A binder at this site has to satisfy a chemically mixed surface, where lysine, arginine and glutamate lie among polar loops, prolines and exposed hydrophobic side chains. Covering any polar group costs it contact with water, so packing must be balanced with hydrogen bonds and charge pairing. The target is a type-4 uracil-DNA glycosylase from Eubacteriales, and the binder is a 65-residue helical miniprotein. All structures and binding outcomes here are predictions, with no affinity measurements behind them.

Target sequence: MKKIPGIYRQWTESLQKHGYEPEELVFGAGNPEAEVLLIGEAPGAEEVAAGEPFVGKAGRNLNEFLSATGIAREMLYITNVVKFRPYRVSASGRKSNRPPSKKEIALCARCLEEEISAVAPKVIVTLGNTALQAVLGEEMRIGSCHGIVQAAQTPVFPLYHPASIIYRPSLREEYARDMDRLRLYLKRNLS

Starting binder: MTLEEEFWSLAKKLPPVERKFQEELFEKFKDDPEGLEMLVDAVENVVNGRLSKLEDYVDYFGGSI

In silico complex, binder last:
């Protein structure tokens, strides 16, 4: 069983061979022995600049929900399906975020599998459809199962992505209810 | 081109119902450059066919921006 530092050293080299410089990469961070593993979609500009997942606007939204439910972020392990920022150059010359392609997701899929094996969590929390589908299959739809634990080898608790509130502010109350369901699930099933 | 100018250039290409919704969000984020950039990115992805509709952002596009 590979350990996290060895996994990231190997994947830094592998992704560099695919054209991604080490400075572009954002791997997971947190407690390597965490019982709860959070999996998001992909890093954005602030995450690349910091070298850490979930430190931008979506990360601040996540922190607000974790704080409100008493879930300590430092006790989690947090990663993304894709380990680099998917972007395009807009007509104005600006780097514009985009969803990762199937090829980009496939490129990082084994790294994610190795992270899950190394952390060995008791529950995986997926953030959005991309992460949900990467773990449980392309047929999964977050709108049908958010806040409802899914039975698997390691149970999966699907949540909307924290960025979803930016695009649909009316989701805030539903997100808070789902986070409370997560809190209750963790209380009942983890120490 | 400013983020505001970019938003309006893209928004006029949206179907009327979706445009109206995005204009309401724009008013919410016009003084929040980080949120406005995320909104512009979302609209660009719909206009350029990378997402079929803006509700897909609720489900799919939410990276760690």

Each round makes replacements in the binder and compares the result with the reference, the best design up to that point.

## Round 1: Positions 29, 54 and 60

Problem: What does Phe29Tyr/Leu54Met/Tyr60Ser, in helix 2, helix 4 and the final loop respectively, do to the starting design?

Solution: Predicted binding is stronger, and this becomes the reference. Tyr29 keeps phenylalanine's packing against target Ile166 and adds a hydrogen bond to that residue's backbone, as its hydroxyl allows. Ser60 trades tyrosine's hydrogen bonds with target Asn129 and Gln133 for a backbone bond to Thr130. Position 54 makes no lasting contact either way. The credit cannot be divided.

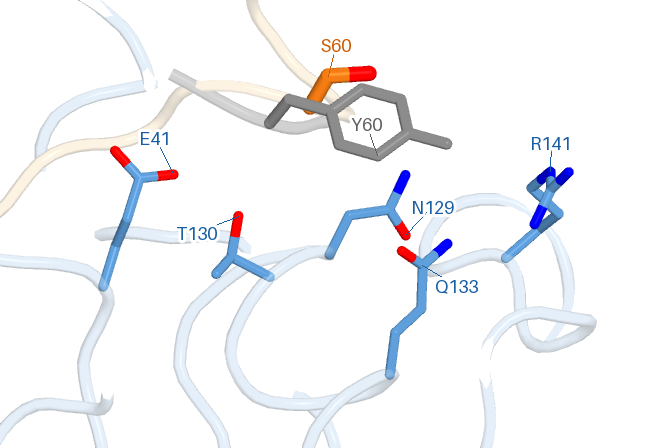
Tyr60Ser near target Asn129, Thr130 and Gln133, with the old side chain gray, the new one orange and target residues blue. Each close-up shows one of several predicted models, with close polar atoms joined by dashes; the text goes by what most predictions agree on, which may be fewer bonds.

## Round 2: Positions 6 and 38

Problem: How does the binder respond to Glu6Arg/Met38Lys, in helices 1 and 3?

Solution: Computed binding goes down sharply, and no reliable pose emerges. Glu6 forms a salt bridge with target Arg94, while Met38 rests against target Lys57, Ile166 and Tyr167. Both replacements would bring positive charge toward positive residues, and lysine may also suit the hydrophobic patch poorly.

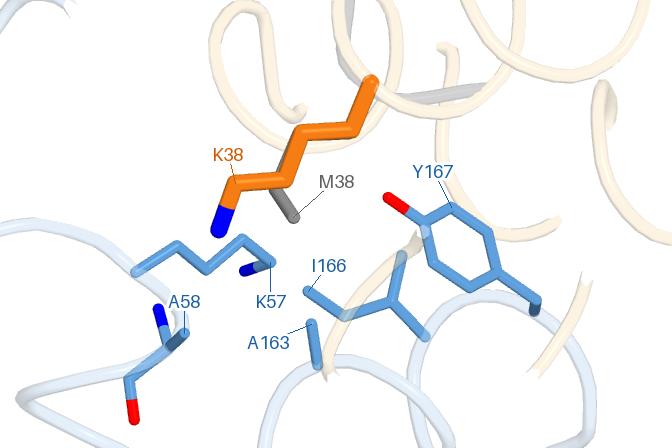
Met38Lys laid onto the earlier pose, beside target Lys57, Ile166 and Tyr167.

## Round 3: Positions 51 and 61

Problem: What follows from the loop replacements Leu51Tyr/Phe61Pro?

Solution: The modelled interface improves, and both are kept. Tyr51 reaches target Pro99, where leucine had no stable contact. Position 61 moves from the target's Glu41 and Asn97–Pro99 stretch to its His161, Ala163 and Tyr167. The new packing may help, as may proline's stiffening of the loop.

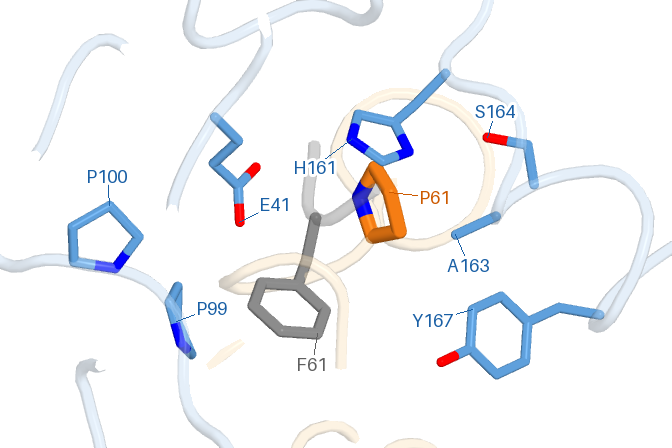
Phe61Pro among target Pro99, His161, Ala163 and Tyr167.

## Round 4: Positions 37, 55 and 64

Problem: How does Glu37Gln/Glu55Tyr/Ser64Asn, in helix 3, helix 4 and the tail, compare with the reference?

Solution: The variant is expected to be a weaker binder and is dropped. Glu37 and Glu55 give up salt bridges to target Arg94 and Arg168, respectively, although Tyr55 still lies against Arg168. Asn64 gains a hydrogen bond to target Asn97, apparently too little to compensate.

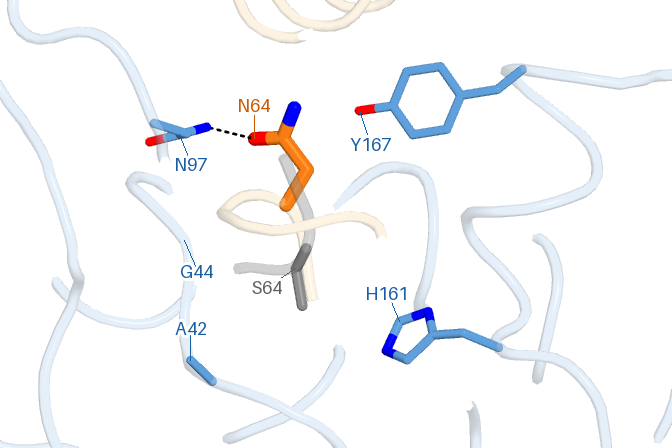
Ser64Asn near target Asn97 and Tyr167.

## Round 5: Positions 28 and 60

Problem: What happens with Lys28Arg/Ser60Leu, in helix 2 and the final loop?

Solution: The pair is predicted to be harmful, so the reference stays. Arg28 meets target Pro169 just as lysine does. Leu60 settles against target Tyr167, while binder Tyr57 loses that contact and binder Val58 and Asp59 lose backbone hydrogen bonds. Leucine may be displacing its neighbors.

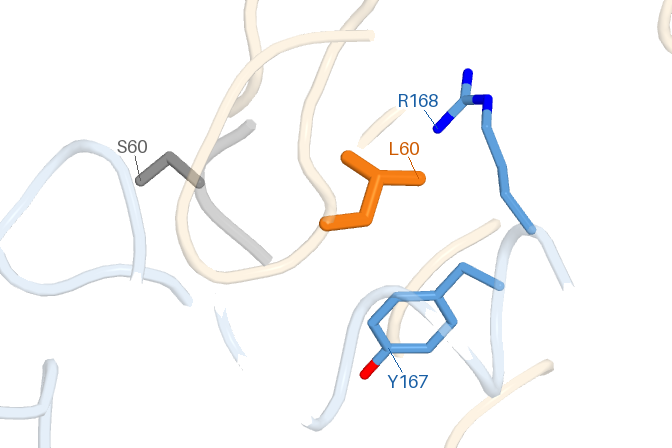
Ser60Leu near target Tyr167 and Arg168, with the old binder laid onto the new pose.

## Round 6: Positions 57, 59 and 60

Problem: What is the effect of Tyr57Phe/Asp59His/Ser60Gly, where helix 4 runs into the loop?

Solution: Predicted binding is weaker, and none is retained. Phe57 preserves contact with target Tyr167 and adds Arg168. His59 still touches target Ile142 but loses aspartate's packing and backbone hydrogen bond with Asn129. Together with glycine's flexibility, that may loosen the turn.

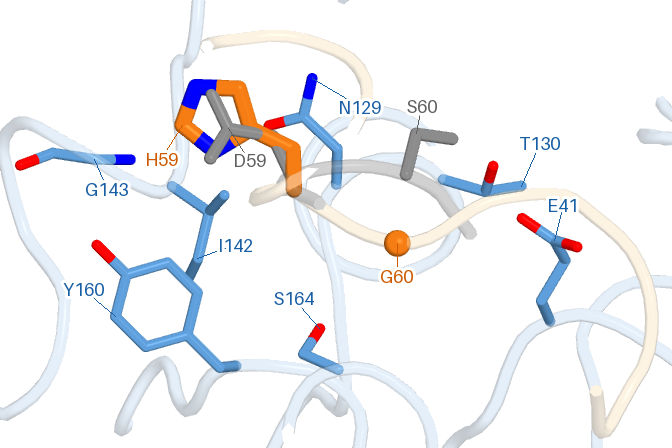
Asp59His/Ser60Gly near target Asn129, Thr130, Ile142 and Ser164.

## Round 7: Positions 38, 41 and 50

Problem: How does Met38Ala/Asp41Glu/Arg50Asp, in helix 3 and the following loop, fare?

Solution: The modelled interface deteriorates, leaving the reference in place. Asp50 turns a like-charge encounter with target Arg88 into a salt bridge. However, Ala38 no longer reaches target Lys57 or Ile166, and both Glu41 and binder Glu37 lack the earlier salt bridges to target Arg94. These losses probably outweigh the gain.

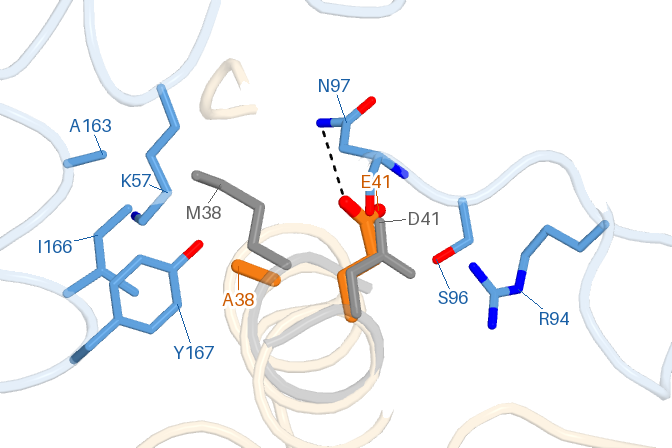
Asp41Glu/Met38Ala beside target Lys57, Arg94, Ser96, Asn97, Ile166 and Tyr167.

## Round 8: Position 62

Problem: What does Gly62Ala do in the final loop?

Solution: Computed binding goes up greatly, giving a new reference. Glycine's backbone hydrogen bond to target Glu41 gives way to alanine's packing against target Asn97, Arg98 and Pro99. Binder Ile65 also gains a backbone bond to target Ala42 and contact with Pro162. The added methyl group seems to fill a gap and steady the tail.

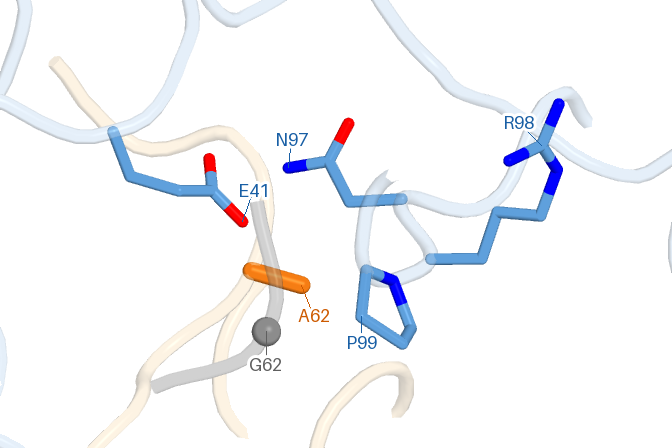
Gly62Ala beside target Glu41, Asn97, Arg98 and Pro99.

## Round 9: Positions 45 and 58

Problem: What comes of Asn45Glu/Val58Glu, in helices 3 and 4?

Solution: The pair is predicted to be very harmful and is discarded. Glu45 pairs with target Arg88 but loses asparagine's hydrogen bond to the target's Asn97 backbone. Glu58 only grazes target Arg168, forfeiting valine's packing on Tyr167 and Arg168 and its backbone bond to Ser164. Complementary charge appears a poor substitute for this close fit.

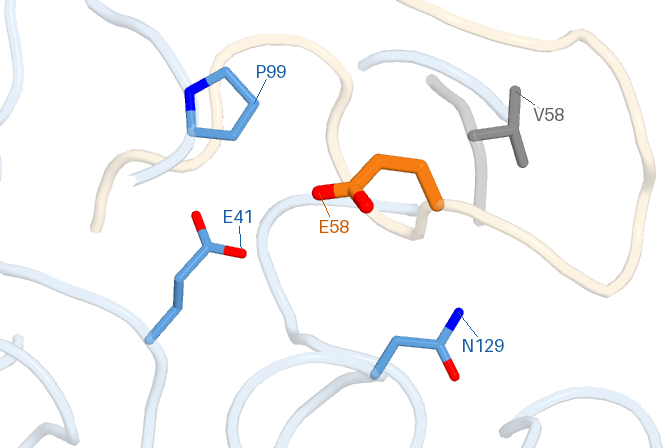
Val58Glu with target Glu41, Pro99 and Asn129, the old binder laid onto the new pose.

## Round 10: Positions 37, 55 and 57

Problem: How does Glu37Ala/Glu55Asp/Tyr57Met, in helices 3 and 4, change the prediction?

Solution: This is expected to be a much weaker binder, so the reference holds. Asp55 keeps the salt bridge to target Arg168, and Met57 stays against target Tyr167. Ala37 cannot pair with target Arg94, and binder Ile65 loses its hold on target Ala42 and Pro162. Either loss could contribute.

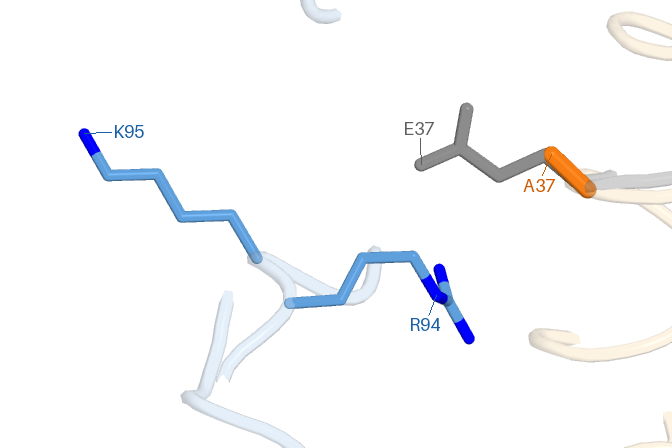
Glu37Ala beside target Arg94 and Lys95.

## Round 11: Positions 6, 32 and 63

Problem: What results from Glu6Trp/Asp32Ser/Gly63Asp, in helix 1 and two loops?

Solution: Predicted binding is far weaker, with no dependable pose, and the variant is set aside. Glu6 and Asp32 supply salt bridges to target Arg94 and Lys57 that neutral residues cannot make. Gly63 bonds through its backbone to target Glu41 and Asn97, where aspartate might be crowded or repelled. Which matters most is unresolved.

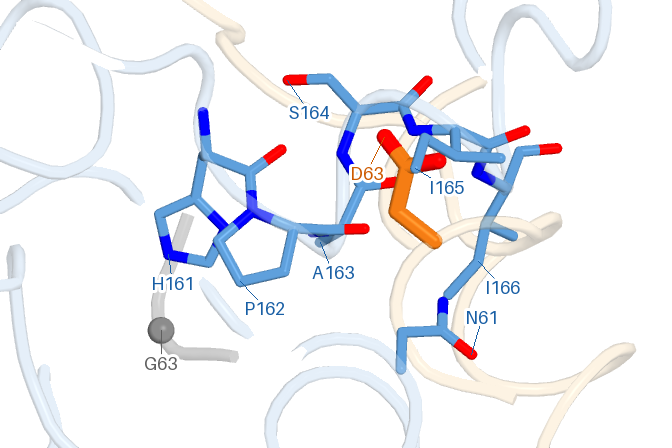
Gly63Asp laid onto the earlier pose, near target His161, Pro162, Ala163 and Ser164.

## Round 12: Positions 34, 41 and 59

Problem: What does Glu34Asp/Asp41Asn/Asp59Glu, in helices 3 and 4, bring?

Solution: The modelled interface deteriorates severely, and nothing carries forward. The shorter Asp34 keeps the salt bridge to target Arg60 but leaves Lys57. Asn41 reduces the salt bridge with target Arg94 to a hydrogen bond and loses the bond to Asn97's backbone. Glu59 preserves aspartate's contacts, though binder Ile65 again loses target Ala42 and Pro162. Reach and charge may both matter.

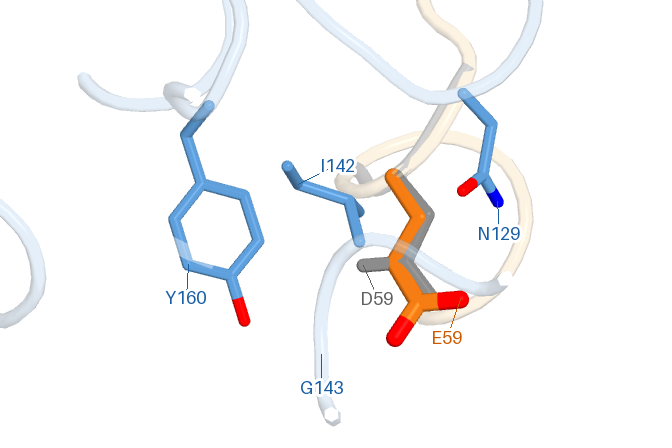
Asp59Glu near target Asn129, Ile142 and Tyr160.

## Round 13: Position 60

Problem: How does the final loop take Ser60Gln?

Solution: Computed binding goes down steeply, so serine stays. Both residues only brush target Asn129, and local contacts do not explain the result. The pose shifts, however, separating binder Met38 from target Tyr167 and breaking binder Asp41's hydrogen bond to target Ser96. Position 60 may influence how the whole binder sits.

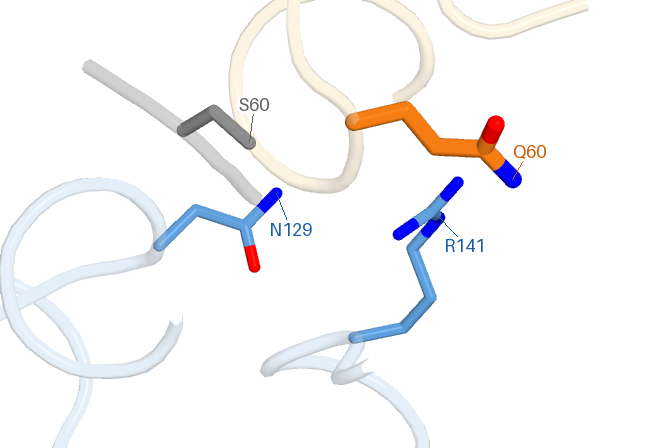
Ser60Gln near target Asn129 and Arg141, with the old binder laid onto the new pose.

## Round 14: Position 37

Problem: What difference does Glu37Asp make in helix 3?

Solution: It is predicted to be harmless but no real help, and the reference keeps glutamate. Aspartate loses the packing against target Arg94 yet preserves the salt bridge. Alongside the glutamine and alanine variants, which carry other replacements, this suggests that charge matters more than length here.

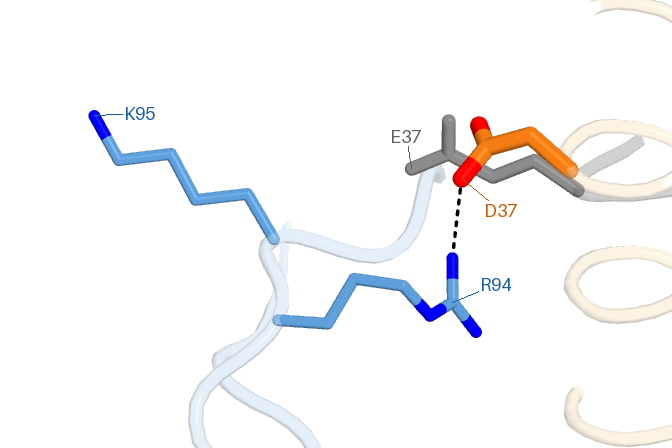
Glu37Asp beside target Arg94 and Lys95.

## Round 15: Positions 21, 35 and 50

Problem: Where does Phe21Trp/Gly35Val/Arg50Ala, in helix 2, helix 3 and the following loop, leave the design?

Solution: It is expected to be a stronger binder and becomes the reference. Trp21 hydrogen-bonds to the backbone of target Tyr167, which phenylalanine cannot do with its ring. Val35 rests on target Lys57, which glycine scarcely reached. Ala50 removes a positive charge beside target Arg88 and contacts Pro99. Together these apparently outweigh losing binder Asp32's salt bridge and Tyr29's hydrogen bond.

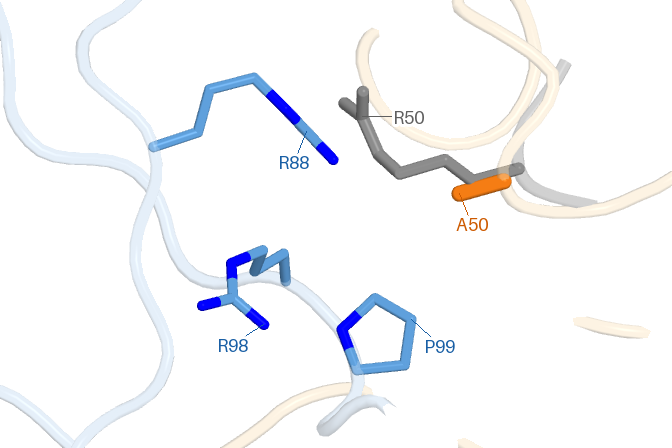
Arg50Ala near target Arg88, Arg98 and Pro99.

## What the target wants

The best design combines rounds 1, 3, 8 and 15. Its interface is confidently modelled, and its predicted binding is far stronger than the starting design's.

Final binder: MTLEEEFWSLAKKLPPVERKWQEELFEKYKDDPEVLEMLVDAVENVVNGAYSKMEDYVDSPAGSI

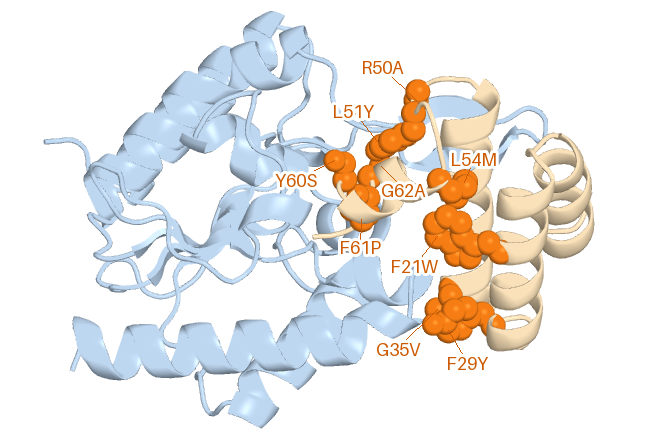
The final complex, with the target pale blue, the binder pale orange and side chains that differ from the start as orange spheres.

The predictions favor acidic binder residues around target Arg94, supplied by Glu6, Glu37, Asp41 and Glu44, with aspartate also acceptable at 37. They favor hydrophobic cover for the target's Ile166, Tyr167 and Pro169, from binder Leu25, Tyr29, Met38, Leu39, Tyr57 and Val58. Binder Trp21 and Asn45 provide hydrogen bonds to the target's backbone.

In the final loop, the models prefer compact residues: Ser60, Pro61, Ala62 and Gly63, with binder Ile65 reaching target Phe54, Leu127 and Pro162. The clearest single-replacement evidence is for alanine at 62 and against glutamine at 60.

The other cautions rest on grouped replacements. The predictions argue against removing acids that face target Arg94, putting charge at binder positions 38 or 58, and giving up close packing or backbone hydrogen bonds to gain a salt bridge.